# Nanobody substitutions against ribosomal protein eL30

The target is large ribosomal subunit protein eL30 from a Thermoproteota archaeon.

Target sequence: MVDLAKELPLLFKTGKVVYGYKEVINVLYHGKVNGVIIASKIPKEIFDKLTYYCKLSNVPYYIFDGSSAELGKLCGKNFVISSIAILNAGESSILDLFKNE

Starting nanobody, numbered sequentially: QVQLVESGGGSVQAGGSLRLSCAASGSNTNFDVTGWYRQAPGKQRELVAAILDTGVTKYADFVKGRFTISRDNAKNTVYLQMNSLKPEDTAVYYCKANRFSPRNYVPEYTYWGQGTQVTVSS

Folding the sequences together gives this model.
């Protein structure tokens, strides 16, 4: 079990991330991504494209049960975040989201 | 068990064309993603193209419109049409397929073919 309220701020402080729908798609297509977090309450077209590019790039993804506003708040931001590409976890345990149980 | 068998490789002159096939057989061949990778001597294996079960595709930047990946679900086969071939395309081409776990969306059950040689002469 991963505590997002603890791990997301630590990820942003000590790790390397890309956020924003277009920016995440671009890094999935051209770069190396260790995992993606996707807010569930976003337009279907955007959600589908994010998951399609994760699969095309063989990148695990996690569906956050909440809005982009809620995800942004958990990251300590005053703006919405629909998706987060994790390039480096830093000191966080965020990549434990992608382990089998 | 799942088995991936590549075919269609061979030798061609620069500017020529080849069509690679990756036939999947065995139990449970419902892959989320299938892709073509290549490895030249002394180089690391690199993605060439990938296709989802939904038909969405991705190509490496070096392809530059020369190759087309496609699938025929009735034959459980994925194709790579390679046009305008260059000597630098010379490599062993491998088919890879895998599924994503329905519980946590992690890539699982990765299978590789044995590879097929493509040689492009100047």
């Amino acid at each position: 079990m991963v505590d997002l309220a603890k791990e997301l701020p630590l990820l942003f402080k000590t790790g390397k991330v890309v956020y924003g729908y277009k920016e995440v798609i671009n890094v999935l297509y051209h770069g190396k991504v260790n995992g993606v977090i996707i807010a569930s309450k976003i337009p279907k077209e955007i959600f589908d494209k994010l998951t399609y590019y994760c699969k095309l790039s063989n990148v695990p993804y996690y569906i956050f049960d909440g809005s982009s506003a809620e995800l942004g708040k958990l990251c300590g931001k005053n703006f919405v975040i629909s998706s987060i590409a994790i390039l480096n976890a830093g000191e966080s345990s965020i990549l434990d989201l992608f382990k089998n149980e | 068990q799942v088995q991936l068998v590549e075919s269609g490789g061979g030798s061609v002159q620069a500017g020529g064309s080849l069509r690679l096939s990756c036939a999947a057989s065995g139990s449970n061949t419902n892959f989320d993603v299938t892709g073509w990778y290549r490895q030249a001597p002394g180089k690391q294996r690199e993605l060439v193209a990938a296709i989802l079960d939904t038909g969405v595709t991705k190509y490496a930047d070096f392809v530059k419109g020369r190759f087309t990946i496609s699938r025929d679900n009735a034959k459980n086969t994925v194709y790579l049409q390679m046009n305008s071939l260059k000597p630098e395309d010379t490599a062993v081409y491998y088919c890879k397929a895998n599924r994503f776990s329905p519980r946590n969306y992690v890539p699982e059950y990765t299978y590789w073919g044995q590879g097929t040689q493509v040689t492009v002469s100047s």

Every structure and effect here is a prediction, with no measurement behind it.

## p.Ala50Phe + p.Tyr105Phe

We begin with p.Ala50Phe + p.Tyr105Phe, which is predicted to impair binding severely. In the template, our best design so far, Ala50 of CDR2 grazes target Leu56, while Tyr105 of CDR3 lies against target Tyr61 and Ile63, hydrogen bonding backbone to backbone with Tyr61. The variant has no reliable pose. Crowding at position 50 is plausible, but either substitution could be responsible.

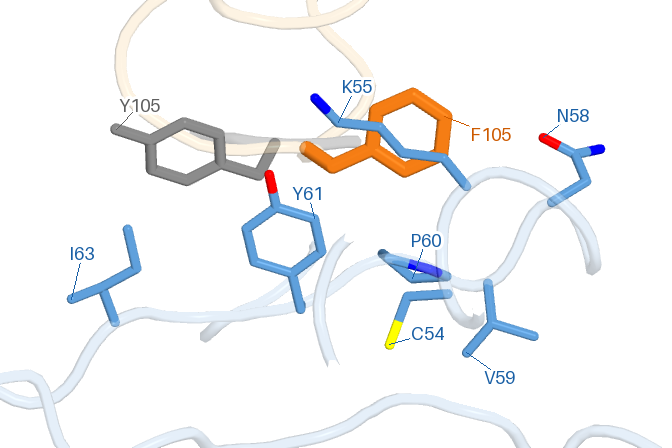
p.Tyr105Phe near target Tyr61 and Ile63, with the old side chain gray, the new one orange and target residues blue. Dashes in these pictures mark polar contacts in a single prediction; some don't hold up in repeat predictions, and the text doesn't count them.

## p.Asp53Asn + p.Tyr59Asn

With p.Asp53Asn + p.Tyr59Asn, both in CDR2, predicted affinity increases. Position 53 loses a charge but makes no lasting contact either way. Position 59 keeps its backbone hydrogen bond to target Tyr29, which needs no aromatic ring. These contacts don't explain the gain, and we can't divide the credit. This variant becomes the template.

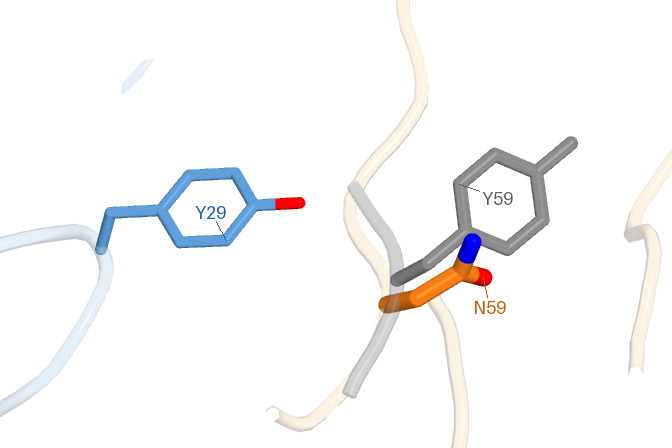
p.Tyr59Asn beside target Tyr29.

## p.Leu52Met

The variant p.Leu52Met is predicted to bind far worse. The binder's Leu52, in CDR2, nestles against target Tyr52, Lys55 and Leu56; with methionine, no convincing complex emerges. Both are hydrophobic, so leucine's compact, branched shape probably matters.

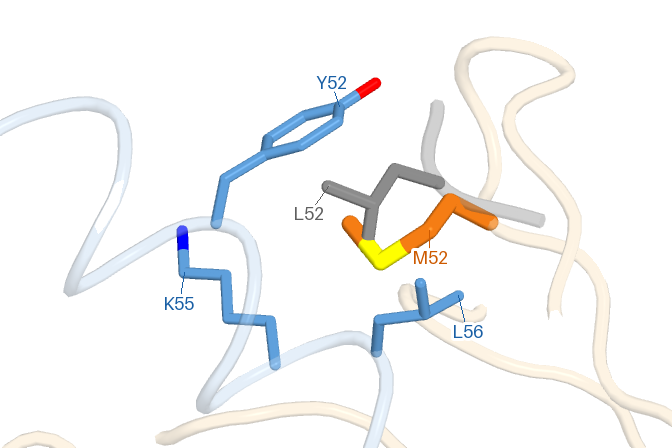
p.Leu52Met among target Tyr52, Lys55 and Leu56.

## p.Phe100Trp

Over in CDR3, p.Phe100Trp comes out behind in the prediction. The binder's Phe100 rests on target Lys55, Asn58, Val59 and Tyr61. Tryptophan keeps those contacts and reaches target Cys54, but the hydrogen bond from binder Asn98 to target Asn58 disappears. The larger ring may disturb its neighbours, so touching more isn't automatically better.

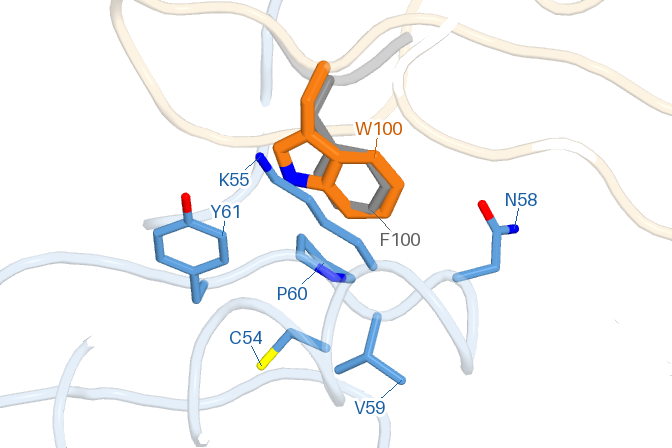
p.Phe100Trp with target Cys54, Lys55, Asn58, Val59 and Tyr61.

## p.Thr54Ile

The substitution p.Thr54Ile is predicted to improve binding. Threonine at this CDR2 position only brushes target Tyr52, whereas isoleucine packs against it. Exchanging a hydroxyl for more hydrocarbon likely covers the aromatic ring better. We carry Ile54 into the template.

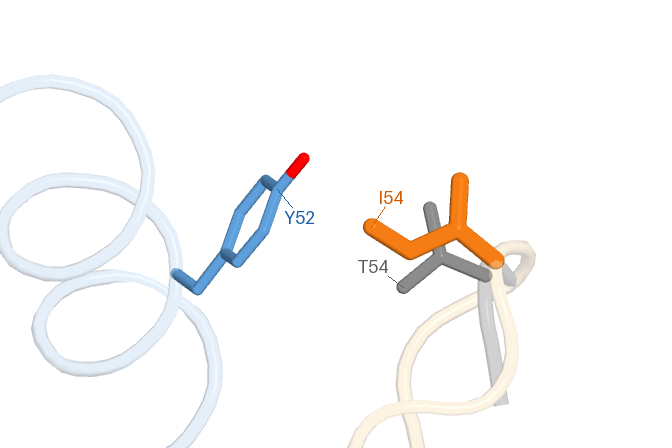
p.Thr54Ile next to target Tyr52.

## p.Ile54Tyr + p.Pro107Leu

Under p.Ile54Tyr + p.Pro107Leu, the modelled interaction gets much weaker. The template has Ile54 against target Tyr52, and Pro107 of CDR3 against target Asn58 and Pro60; the variant can't be placed with confidence. Tyrosine may be too bulky, or the loop may need proline's rigidity.

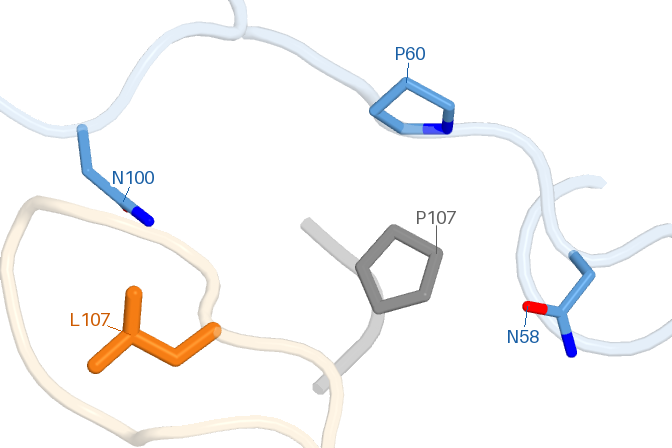
p.Pro107Leu, laid onto the template's pose, near target Asn58, Pro60 and Asn100.

## p.Leu52Arg + p.Tyr105Thr

Predicted affinity decreases sharply with p.Leu52Arg + p.Tyr105Thr, and the pose becomes uncertain. Arginine puts a long, positive side chain where leucine met target Tyr52, Lys55 and Leu56. Threonine removes the ring that covered target Tyr61 and Ile63. Either could be costly.

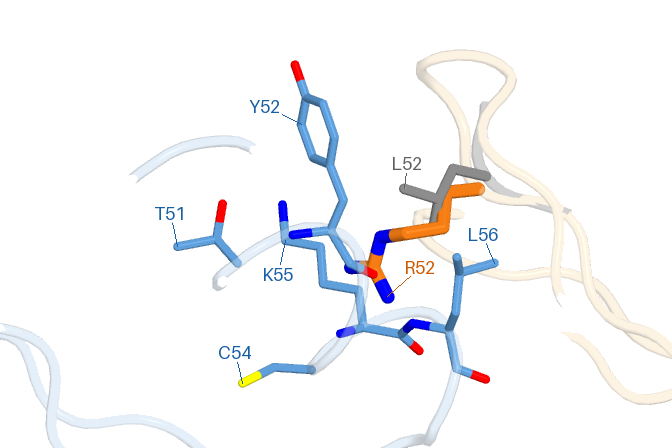
p.Leu52Arg, laid onto the template's pose, near target Tyr52, Lys55 and Leu56.

## p.Val33Glu

In CDR1, p.Val33Glu comes out far behind in the prediction. The binder's Val33 lightly touches target Lys55, Leu56 and Asn58, and glutamate leaves no dependable pose. A nearby lysine might seem inviting for an acid, but there may be little room for a longer side chain, especially a charged one.

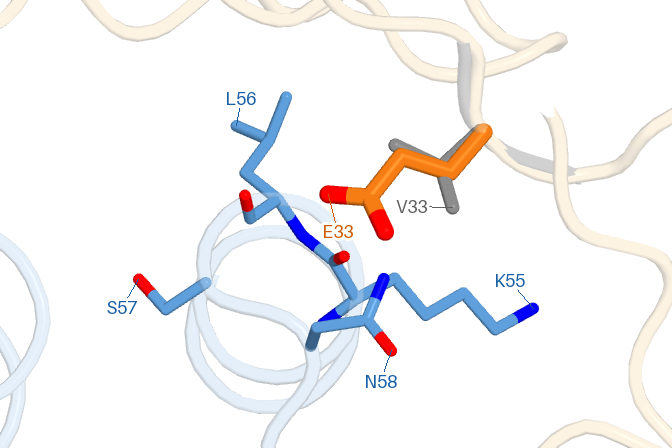
p.Val33Glu, laid onto the template's pose, near target Lys55, Leu56 and Asn58.

## p.Pro102Glu

Predicted binding is essentially unchanged by p.Pro102Glu. Neither residue makes a persistent contact with the target, so this spot in CDR3 apparently tolerates added charge and flexibility. The template keeps proline.

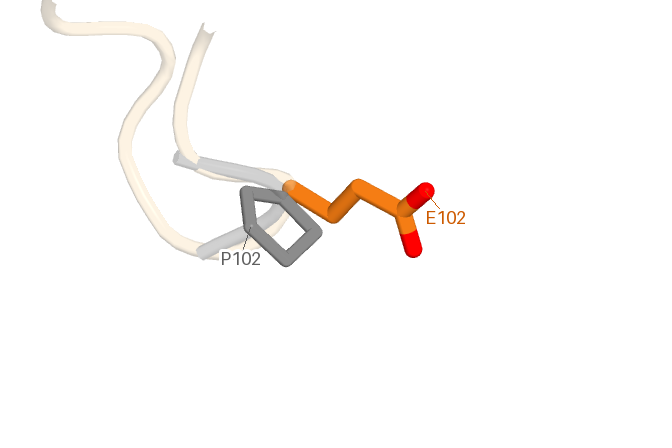
p.Pro102Glu, with no target residue close enough to draw.

## p.Leu52Gly

With p.Leu52Gly, the binder is predicted to bind worse. Leucine's packing on target Tyr52, Lys55 and Leu56 gives way to a backbone hydrogen bond to Tyr52. Binder Val56 gains such a bond too, and binder Asp32 and Val33 settle against target Lys55 and Leu56, respectively, while framework Asp61 loses touch with target His30. The neighbours seem to close the gap without making up for leucine.

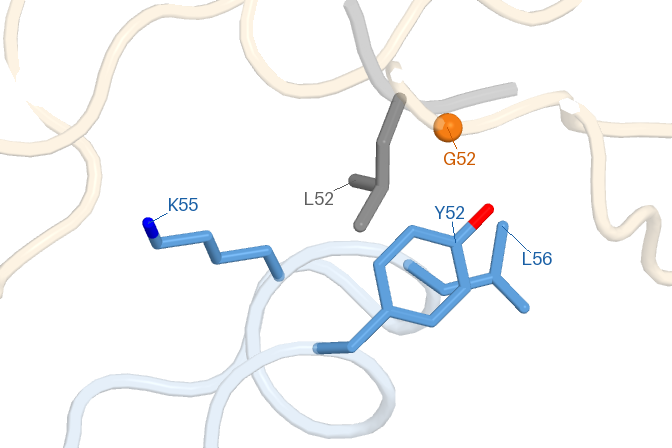
p.Leu52Gly with target Tyr52, Lys55 and Leu56.

## p.Phe100Gln

The substitution p.Phe100Gln is predicted to impair binding greatly. Phenylalanine spans the target patch from Lys55 to Tyr61, and with flexible, polar glutamine there is no trustworthy pose. Taken with tryptophan, this suggests the patch wants an aromatic ring of moderate size.

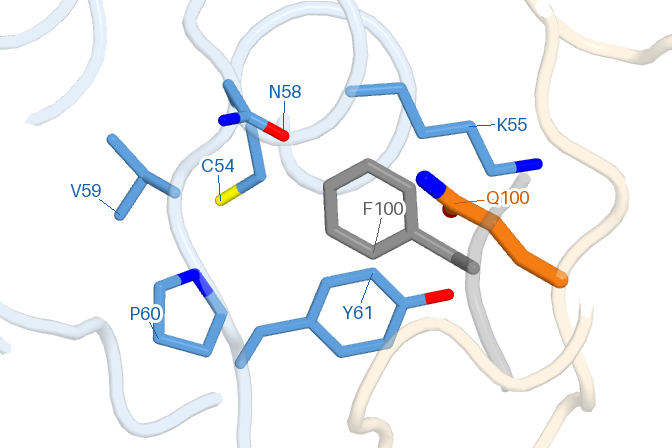
p.Phe100Gln with target Lys55, Asn58, Val59 and Tyr61.

## p.Asn104Glu

For p.Asn104Glu, predicted affinity decreases steeply. The template's Asn104, in CDR3, hydrogen bonds to target Asn100; the variant finds no convincing placement. Glutamate is longer, charged and unable to donate a side-chain hydrogen bond, any of which might spoil that pairing.

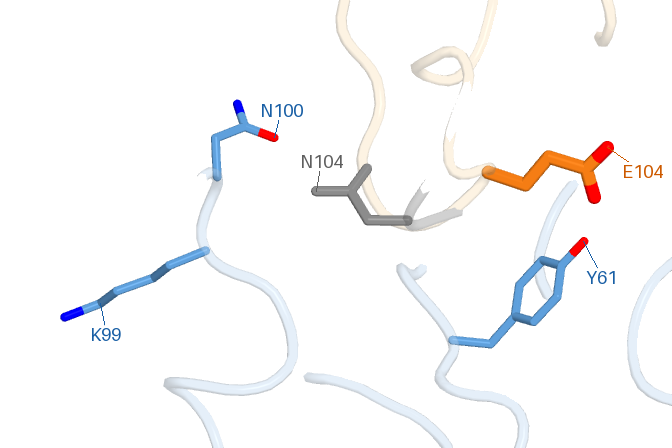
p.Asn104Glu, laid onto the template's pose, near target Tyr61, Lys99 and Asn100.

## p.Val33Met + p.Val56Ile

The pair p.Val33Met + p.Val56Ile is predicted to bind much worse, with no reliable pose. In the template, Val33 skims target Lys55, Leu56 and Asn58, and Val56 of CDR2 leans on target Tyr52 and Leu56. Both substitutions add bulk. Crowding at 33 would fit the glutamate result, though we can't exclude position 56.

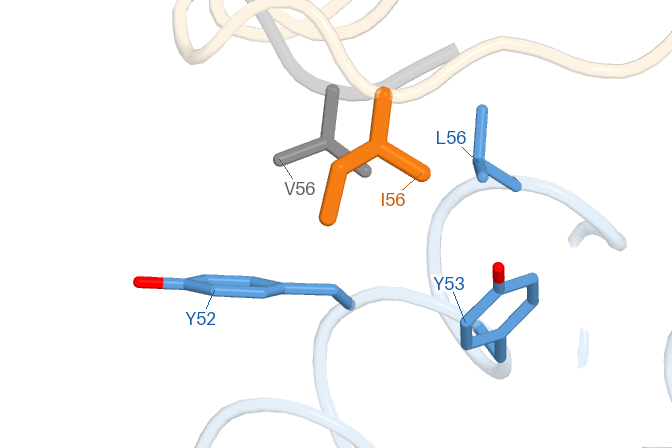
p.Val56Ile near target Tyr52, Tyr53 and Leu56.

## p.Tyr109Asp

With p.Tyr109Asp, the modelled interaction gets stronger. Neither side chain at this CDR3 position steadily touches the target, so contacts offer no explanation. An effect on loop shape or overall charge is conceivable. Asp109 joins the template.

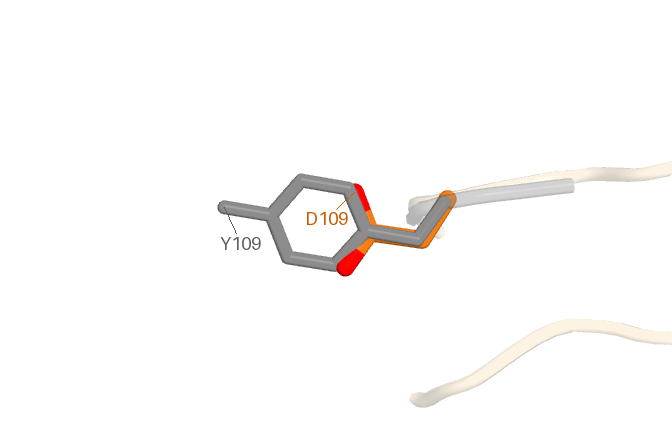
p.Tyr109Asp, with no target residue within drawing range.

## p.Lys58Thr

The variant p.Lys58Thr comes out behind in the prediction. The binder's Lys58, in CDR2, lies along target Tyr29 and Leu56 and hydrogen bonds to target Ser57 and the backbone of Leu28. Threonine retains only the Leu56 contact, presumably for lack of reach. Binder Asp61 gains packing and a hydrogen bond with target Tyr29, but the salt bridge from binder Asp32 to target Lys55 is lost.

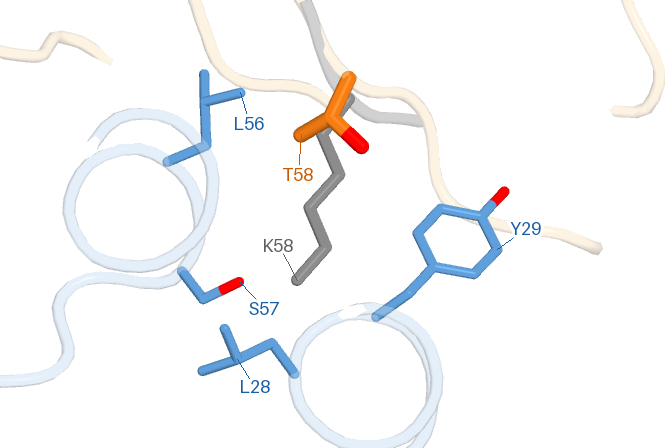
p.Lys58Thr with target Leu28, Tyr29, Leu56 and Ser57.

## p.Thr57Ile + p.Asn98Asp

Together, p.Thr57Ile + p.Asn98Asp are predicted to impair binding heavily. Position 57 in CDR2 just grazes target Leu56 either way, while position 98 in CDR3 loses its hydrogen bond to target Asn58. The pose shifts, separating binder Asp32, Val56 and Phe100 from target Lys55, Tyr52 and Asn58, respectively. Losing the amide at 98 is a plausible cause, but it isn't tested alone.

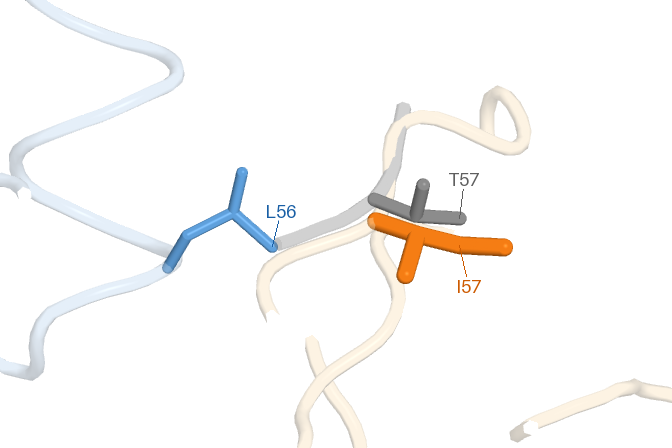
p.Thr57Ile beside target Leu56.

## What the predictions favor

The best design carries p.Asp53Asn + p.Thr54Ile + p.Tyr59Asn + p.Tyr109Asp. It has a confidently modelled interface and is predicted to bind far better than the starting nanobody.

Final sequence: QVQLVESGGGSVQAGGSLRLSCAASGSNTNFDVTGWYRQAPGKQRELVAAILNIGVTKNADFVKGRFTISRDNAKNTVYLQMNSLKPEDTAVYYCKANRFSPRNYVPEDTYWGQGTQVTVSS

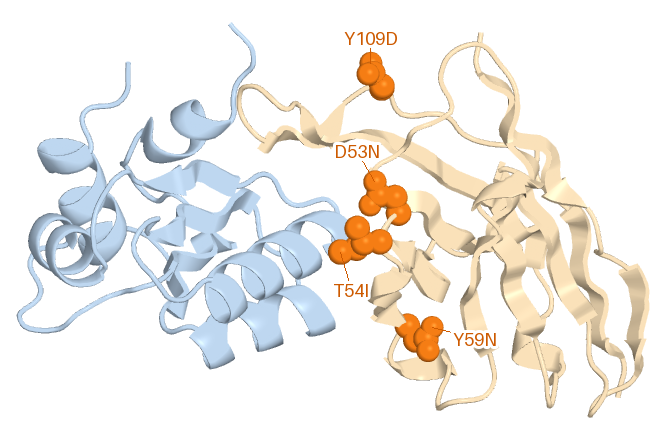
The final complex, with the target pale blue, the binder pale orange and side chains that differ from the start as orange spheres.

Against the target helix bearing Tyr52, Lys55 and Leu56, the predictions favor branched hydrophobic side chains: binder Leu52, Ile54 and Val56. On the adjoining loop and strand, they favor a moderately sized ring at binder position 100, with Tyr105, Val106 and Pro107 covering the area around target Pro60 and Tyr61, though those last residues are never varied alone.

The favored polar contacts are binder Asp32 with target Lys55, a long lysine at binder 58 reaching target Leu28 and Ser57, and binder amides at 98 and 104 meeting target Asn58 and Asn100. Binder Asn59 and Asp61 add hydrogen bonds to target Tyr29 and His30.

The predictions argue against reshaping binder Leu52 or Phe100, shortening Lys58, or placing glutamate at 33 or 104. Acidic side chains fare better at binder positions 102 and 109, away from direct contact.